The target is a PadR family transcriptional regulator from Oscillospiraceae, shown here as a sequence that may be one domain of it, and the binder is a nanobody. Structures and outcomes alike were computed, not measured: each effect was judged by comparing the interface scores that a structure prediction model gave to the designs.

Target: MAIDTFKKGSIEMLTLLIMRETDIYGYQLVHLLKERSKGIITVQEGSLYPLLYRMVDAGYISGRDETVETKFGRRRTRVVYYMEPKGILRLEQLEKEYYEVQEGIENVFRYSQEHRSESSGWTGG
Starting design: EVQLVESGGGLVQPGGSLRLSCAASGFDLKYYNMSWVRQAPGKGLEWVSYIVGIDGDTNYADSVKGRFTISRDNSKNTLYLQMNSLRAEDTASYYCARRKGGPDRYGVWGQGTLVTVSS

The two are predicted to dock like this:
């Protein structure tokens, strides 16, 4: 149960972590996730918008239309997203769940390592 | 730690020019949405300009459009405001700020640099 929730919420948690620092446009989120994860987390921009919409609907974040001007002088409208107070509480919940799962995983690793030793009785010599 | 340090303010005659600098440390400026904001003596904060992280799209308050230019040099991690055709009403303390909680909200501020436009 917690593991399944973590997988579904991992990108949500990371999104809220970034938004704790700064407001963002949707395309910026793709770049920041990739940069901050050193290339490990690569997400298609189109796959992020359903998540952003759900987070807006839940009240964790808000979106606002902004008009900007490109370097070529063309105007375009973009949606900037930013964190709401409810999103701070959501992030705290997601972080807690993440660390609980990580602790559980580490316990399983430790058990497996400790119970492997019946075939590895090597003493450094 | 995250810091913003403004410089380049001073006394200038009407019609003159100044370039303000904002040195950023503790984060890579190129990824963040940054603004210039000003406060005239005894008045509230007025948004001046902003630049979008990564692609560098910009916007300006109507009061400065055509006279001021926001830019950044990512290799120096520095934000700039080129101010031309200065007027007495541009007299203010100028701050660079990192946007955080949406439009007109900021999470990190500099200490400001004073620009005085006077004969």
């Amino acid at each position: 149960m917690a593991i399944d929730t973590f997988k579904k919420g991992s990108i949500e948690m990371l999104t809220l972590l970034i938004m704790r620092e700064t407001d963002i446009y949707g395309y910026q989120l793709v770049h920041l996730l990739k940069e901050r994860s050193k290339g490990i987390i690569t997400v298609q921009e189109g796959s992020l918008y359903p998540l952003l919409y759900r987070m807006v609907d839940a009240g964790y974040i808000s979106g606002r239309d902004e008009t900007v001007e490109t370097k070529f002088g063309r105007r375009r409208t973009r949606v900037v997203y930013y964190m709401e107070p409810k999103g701070i509480l959501r992030l705290e919940q997601l972080e807690k769940e993440y660390y609980e799962v990580q602790e559980g995983i580490e316990n399983v690793f430790r058990y497996s390592q400790e119970h492997r030793s019946e075939s590895s009785g090597w003493t450094g010599g | 730690e995250v810091q913003l340090v403004e410089s380049g303010g001073g006394l200038v005659q009407p019609g003159g020019s100044l370039r303000l600098s904002c040195a950023a440390s503790g984060f890579d400026l190129k990824y963040y949405n940054m603004s210039w904001v000003r406060q005239a003596p005894g008045k509230g904060l007025e948004w001046v300009s902003y630049i979008v992280g990564i692609d560098g799209d910009t916007n300006y308050a109507d009061s400065v459009k055509g006279r001021f230019t926001i830019s950044r040099d990512n290799s120096k991690n520095t934000l700039y405001l080129q101010m031309n055709s200065l007027r007495a009403e541009d007299t203010a303390s100028y701050y660079c700020a990192r946007r955080k909680g949406g439009p007109d909200r900021y999470g990190v501020w500099g200490q400001g640099t004073l620009v005085t436009v006077s004969s």

The first mutant carried two neighboring changes in CDR3, Arg99Phe and Lys100Ala. It scored far below the starting design, which stayed the best design so far. In that design, Arg99 formed salt bridges with the target's Asp23 and Glu66, and its backbone hydrogen-bonded to Thr22, while Lys100 lay against Glu21. The mutant could not be placed on the target with confidence, so its new contacts cannot be read. A likely reason is that both changes removed positive charge facing an acidic stretch of the target, though the pair cannot be split.

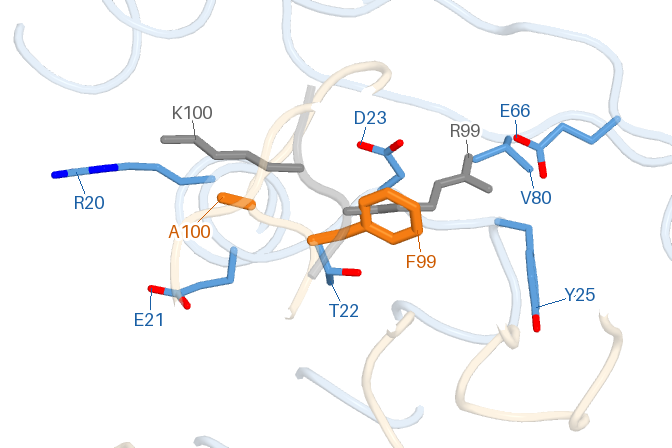
Close-up of Arg99Phe and Lys100Ala, with the old side chains gray, the new ones orange, and target residues including Glu21, Asp23 and Glu66 blue. Only one of the repeated predictions is pictured each time, with dashes for its possible hydrogen bonds; the text follows the consensus of the predictions, so the two can differ.

Gly53Arg in CDR2 was next combined with Gly101Leu in CDR3, and the predicted affinity fell steeply. The starting design remained the one to beat. Gly53 had offered backbone hydrogen bonds to the target's Tyr27 and Gln28, and Gly101 had only grazed Tyr82. No reliable placement was predicted for the mutant. Bulky side chains probably fitted poorly where glycine had left room, but which of the two did the harm is unknown.

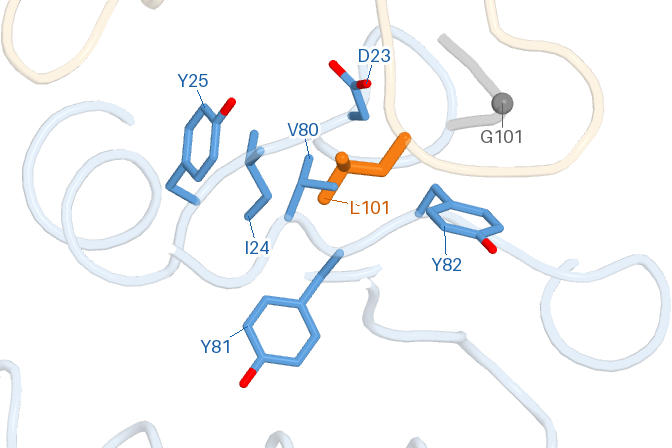
Close-up of Gly101Leu, laid onto the pose of the earlier design, near the target's Asp23, Tyr25 and Tyr82.

The next mutant held two gentle changes in CDR2, Ile54Val and Asp55Glu. It scored level with the best design so far and was not carried forward. Val54 kept the contacts of Ile54 with Tyr27, Gln28 and His31 on a target helix. Glu55 kept the salt bridges to Arg76 and Arg78 on the strands but lost a hydrogen bond to Tyr27. Elsewhere, the backbone of Tyr31 gained a bond to Gln28, and Tyr50 lost one to Tyr25. The even result fits swaps that preserved a greasy side chain and a negative charge.

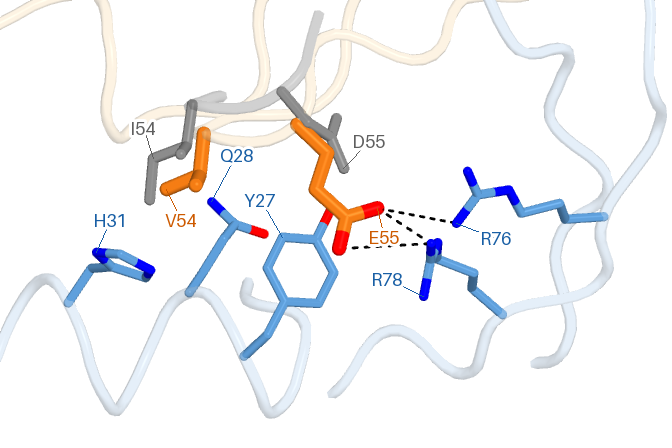
Close-up of Ile54Val and Asp55Glu beside the target's Tyr27, Gln28, His31, Arg76 and Arg78.

Arg98Thr, a single change at the start of CDR3, was disfavored by the calculation, and the starting design stayed in place. Both the old and the new side chain touched the target's Glu21 only lightly, and the neighboring Arg99 no longer rested against Asp23. The loss may reflect a missing positive charge near acidic Glu21, but the contacts alone explain little.

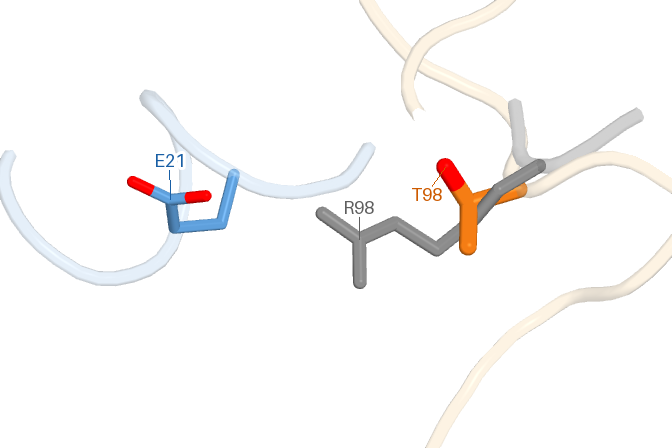
Close-up of Arg98Thr near the target's Glu21.

Another single change, Arg99His, also gave a predicted loss, so the starting design was kept again. His99 still hydrogen-bonded to Asp23, but the salt bridges to Asp23 and Glu66 and the backbone bond to Thr22 were gone. New backbone bonds from Tyr31 to Gln28 and from Gly101 to Met83 did not make up for this. Histidine is shorter than arginine and mostly uncharged at neutral pH, which probably suits this acidic site less well.

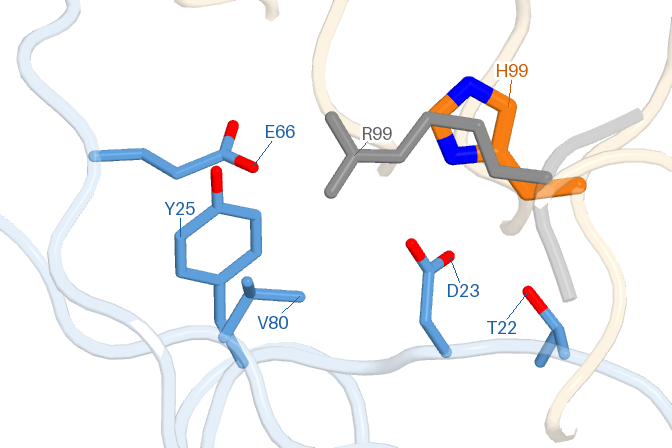
Close-up of Arg99His beside the target's Thr22, Asp23 and Glu66.

Two further CDR3 changes were then made together, Lys100Arg and Gly102Ala. The predicted affinity rose, and this mutant became the best design so far. Arg100 kept the contact with the target's Glu21 and added a hydrogen bond between its backbone and that of Asp23. Ala102 made only light contact, with Tyr82 and Met83. Pro103 let go of Tyr82, and Tyr50 exchanged a bond to Tyr25 for one to the backbone of Thr67. Arginine keeps the positive charge beside Glu21, which may have helped, but the two changes were not tested apart.

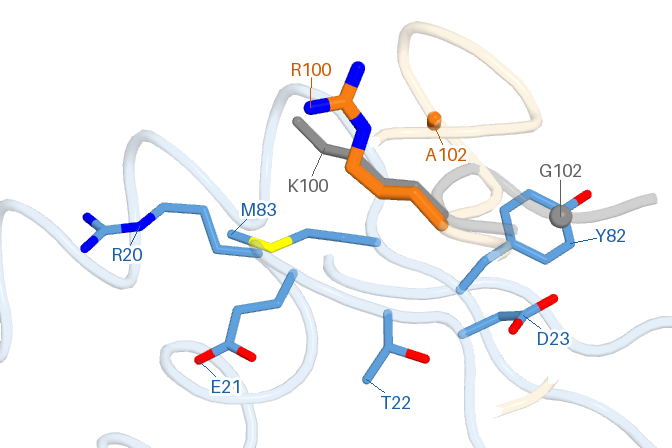
Close-up of Lys100Arg and Gly102Ala near the target's Glu21, Asp23, Tyr82 and Met83.

On that background came a triple mutant: Val52Leu in CDR2, with Arg99Lys and Ala102Pro in CDR3. It was favored by the calculation and was carried forward. Leu52 stayed against the target's Tyr25, as valine had. Lys99 kept a salt bridge to Asp23 but lost the one to Glu66. Pro102 settled against Arg64 and Tyr82, where alanine had made only light contact. Asp55 also gained hydrogen bonds to Tyr25. The added nonpolar surface at 52 and 102 is a plausible source of the gain, but the trio does not show which change mattered.

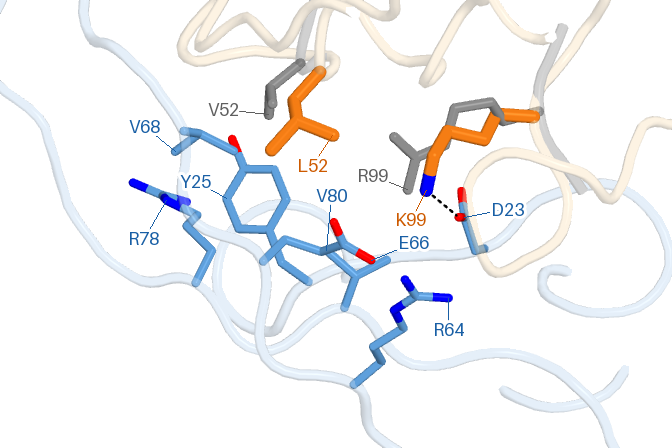
Close-up of Val52Leu and Arg99Lys beside the target's Asp23, Tyr25, Glu66 and Val68.

Lys99Thr and Arg100Asn were tried as a pair, and the mutant scored far below the best design so far, which was retained. Lys99 had bridged to Asp23, and the side chain of Arg100 had bonded to the backbone of Arg20 while lying against Glu21. The model gave no trustworthy pose for the mutant. Both replacements were polar but uncharged, so the lost attraction to the target's acids is the likeliest reason.

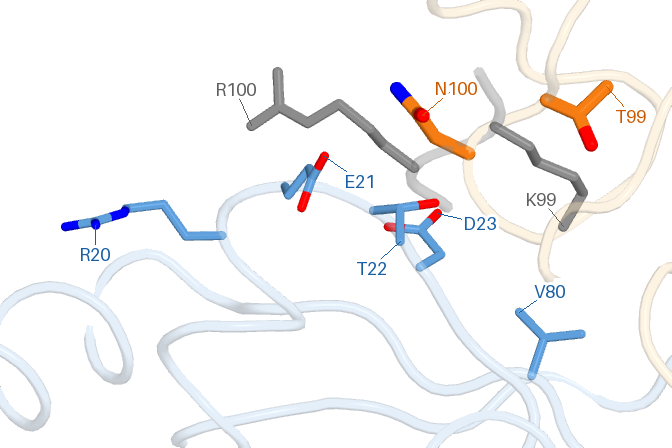
Close-up of Lys99Thr and Arg100Asn near the target's Arg20, Glu21, Thr22 and Asp23.

Leu52Asn was paired with Gly101Thr, and a large predicted loss followed; the triple mutant's sequence was kept. This time a pose could be read. Asn52 still touched Tyr25, and Thr101 even added a side-chain hydrogen bond to Asp23 and contact with Tyr82. Against that, Asn33 lost its bond to the side chain of Asp23, and the backbones of Tyr31 and Gly53 lost theirs to Gln28 and Tyr25. Polar asparagine may suit the face of Tyr25 less well than leucine, but the contacts do not account for so large a drop.

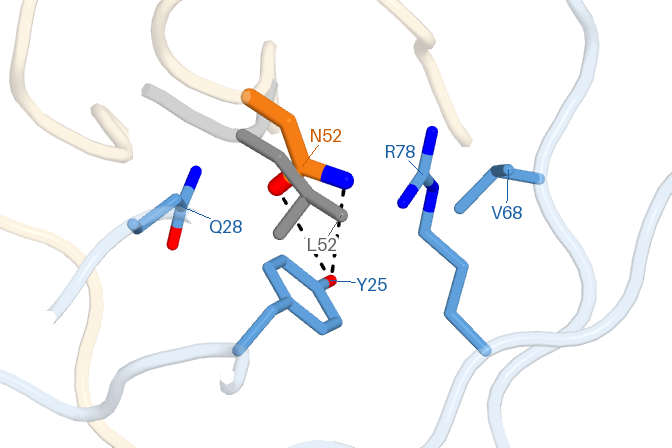
Close-up of Leu52Asn beside the target's Tyr25, Gln28, Val68 and Arg78.

The next double mutant was Lys99Phe with Arg100Ala. Its score, too, came out far below that of the best design so far, which did not change. This put the same two side chains at 99 and 100 as the very first mutant, now on an improved background, and again no dependable placement emerged. Losing both positive charges opposite Glu21 and Asp23 remains the simplest explanation, with the two shares still unseparated.

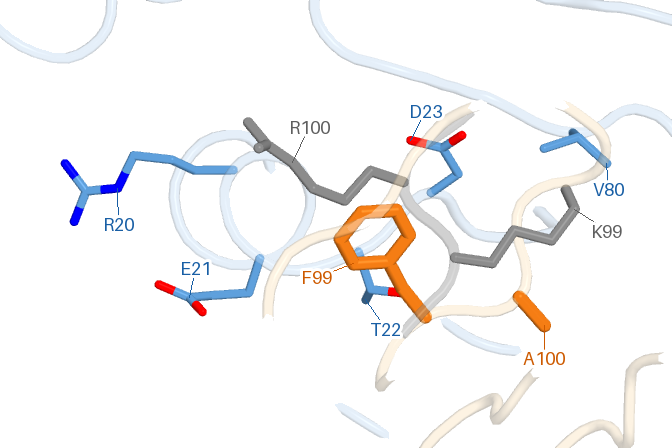
Close-up of Lys99Phe and Arg100Ala near the target's Glu21, Thr22 and Asp23.

Three changes came next: Gly53Ser in CDR2, and Pro102Ala and Pro103Val in CDR3. The mutant was strongly disfavored by the calculation and was set aside. Gly53 had made a backbone bond to Tyr25, Pro102 had rested on Arg64 and Tyr82, and Pro103 had only brushed Arg64. The predicted pose was too uncertain to show what replaced these contacts. Since Ala102 had been part of an earlier favored design, it is not an obvious culprit by itself, and the cause stays open.

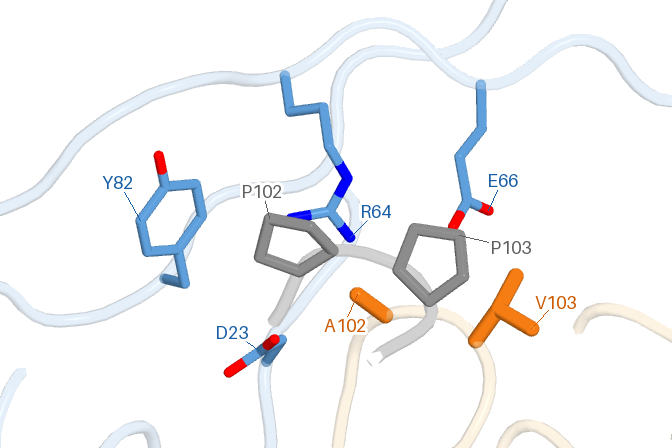
Close-up of Pro102Ala and Pro103Val near the target's Asp23, Arg64, Glu66 and Tyr82.

Asn33Tyr in CDR1 was joined with Pro102Asp in CDR3, and the predicted affinity dropped sharply, leaving the best design so far untouched. The side chain of Asn33 had hydrogen-bonded to Asp23, both to its backbone and to its side chain, and to Gln28. No pose for the mutant could be trusted. Tyrosine is much larger than asparagine and may not have fitted this hydrogen-bonding spot, although the change at 102 could equally be to blame.

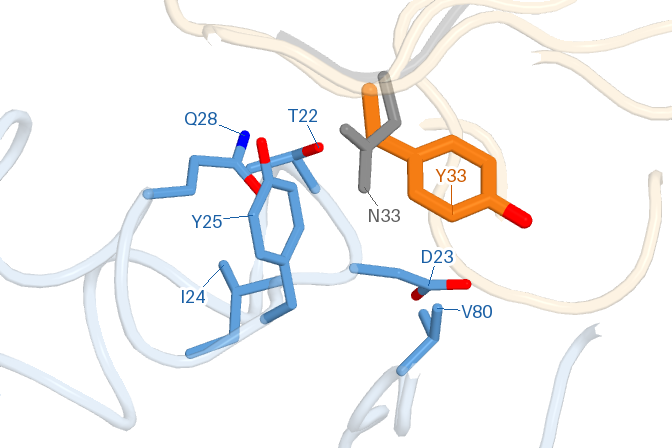
Close-up of Asn33Tyr beside the target's Thr22, Asp23, Tyr25 and Gln28.

A triple mutant followed, with Leu52Phe, Gly101Ser and Pro102Ser. It scored far below the best design so far, and nothing was carried forward. Phe52 actually touched more of the target: Tyr25, Val68, Arg78 and Val80. Ser102, however, kept no lasting contact, Tyr50 left Val68, and Arg98 lost a salt bridge to Glu21. Serine is smaller and more polar than proline, which may explain the lost contact at 102, but the size of the drop cannot be assigned to one change.

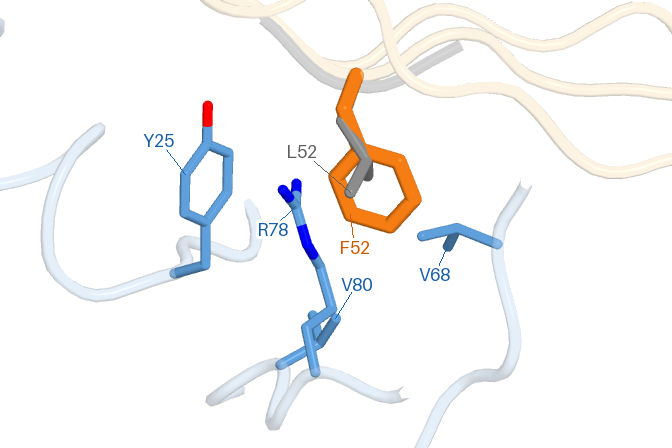
Close-up of Leu52Phe beside the target's Tyr25, Val68, Arg78 and Val80.

Arg105Lys, alone near the end of CDR3, left the score essentially unchanged, and the existing best was kept. Arg105 had lain against Tyr82 and bonded through its side chain to the backbone of Met83, whereas Lys105 held no lasting contact. Tyr32 gained a bond to Glu21, and Leu52 reached Arg78, while Asn33 lost its bond to the side chain of Asp23. Such small gains and losses may have balanced, suggesting that the contacts of Arg105 counted for little.

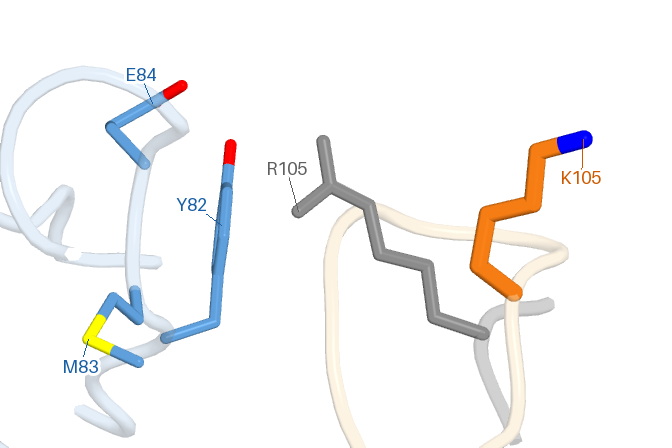
Close-up of Arg105Lys near the target's Tyr82, Met83 and Glu84.

Lys99Arg, a single change, brought a predicted gain, and the mutant became the best design so far. Arg99 kept the salt bridge to Asp23 and restored the one to Glu66, along with its backbone bond to Thr22. The backbone of Arg100 gained a bond to that of Asp23, while Gly101 lost its own bond there. Arginine's longer, positively charged side chain probably served both acids better than lysine did.

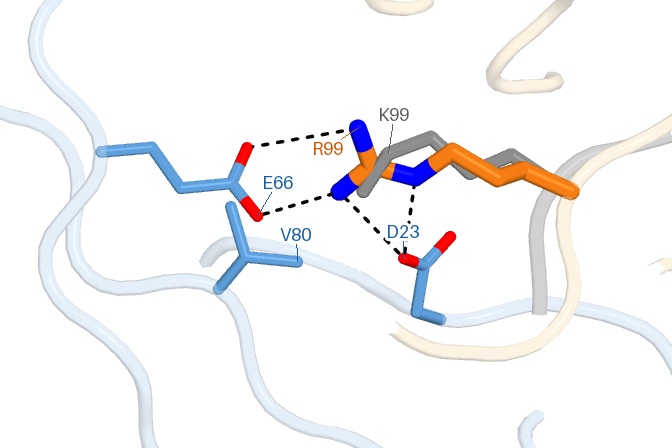
Close-up of Lys99Arg beside the target's Asp23, Glu66 and Val80.

Asn33Lys, Gly56Arg and Arg100Lys were then combined, and the mutant scored far below the best design so far, which stood. Asn33 had been hydrogen-bonded to Asp23 and Gln28, Gly56 had only skimmed Glu69, and Arg100 had lain against Glu21. The mutant had no pose firm enough to interpret. All three new side chains were positive and near acids, so charge alone does not explain the result; lysine at 100 had also served in the starting design.

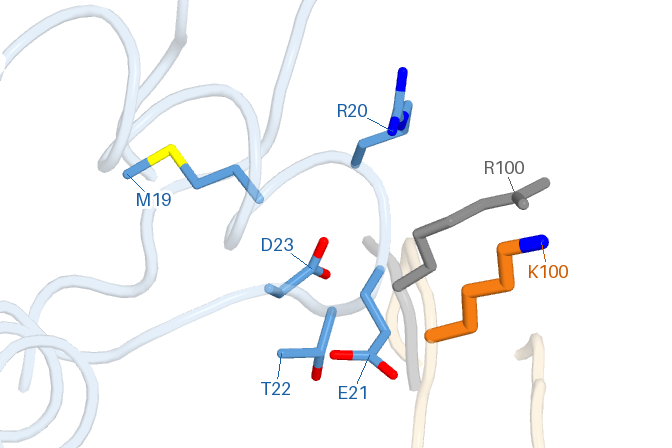
Close-up of Arg100Lys near the target's Met19, Arg20, Glu21, Thr22 and Asp23.

The overall best was therefore the mutant that restored Arg99. It differs from the starting design by Val52Leu, Lys100Arg and Gly102Pro, and its predicted score is far above the start.

Best design: EVQLVESGGGLVQPGGSLRLSCAASGFDLKYYNMSWVRQAPGKGLEWVSYILGIDGDTNYADSVKGRFTISRDNSKNTLYLQMNSLRAEDTASYYCARRRGPPDRYGVWGQGTLVTVSS

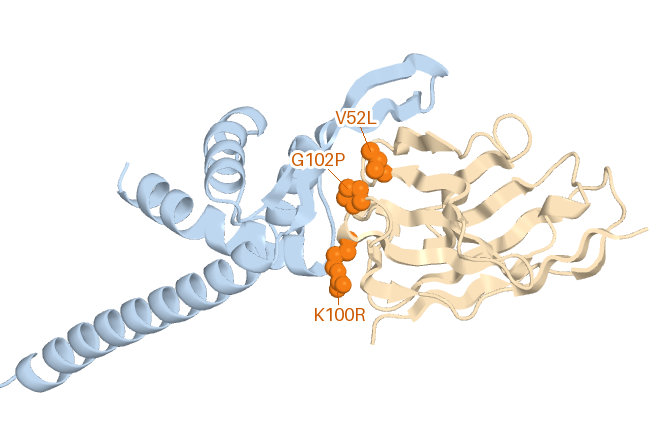
The whole complex of the best design, target pale blue and binder pale orange, with the side chains that differ from the start as orange spheres.

What this target seems to want is, first, positive charge from CDR3 against Glu21, Asp23 and Glu66. The predictions favor arginine at 99 over lysine or histidine, each compared in a single change, and arginine over threonine at 98. At 100 a positive side chain looks sensible, but alanine and asparagine were tested only alongside changes at 99. Arg105 can become lysine at little predicted cost.

CDR2 needs the opposite charge. An acid at 55 meets Arg76 and Arg78, and glutamate served about as well as aspartate; Asp57 reaches the same arginines but was never varied. Position 54 accepts isoleucine or valine against Tyr27, Gln28 and His31. Leucine at 52, facing Tyr25, and proline at 102, near Arg64 and Tyr82, arrived together in a favored mutant, so their separate worth is unproven.

The predictions advise caution with replacing Asn33, which hydrogen-bonds to Asp23 and Gln28, and with adding side chains at Gly53 or Gly101. Every such mutant fell far, but always in company with other changes. The clearest thing to avoid is stripping positive charge from 99 and 100 together.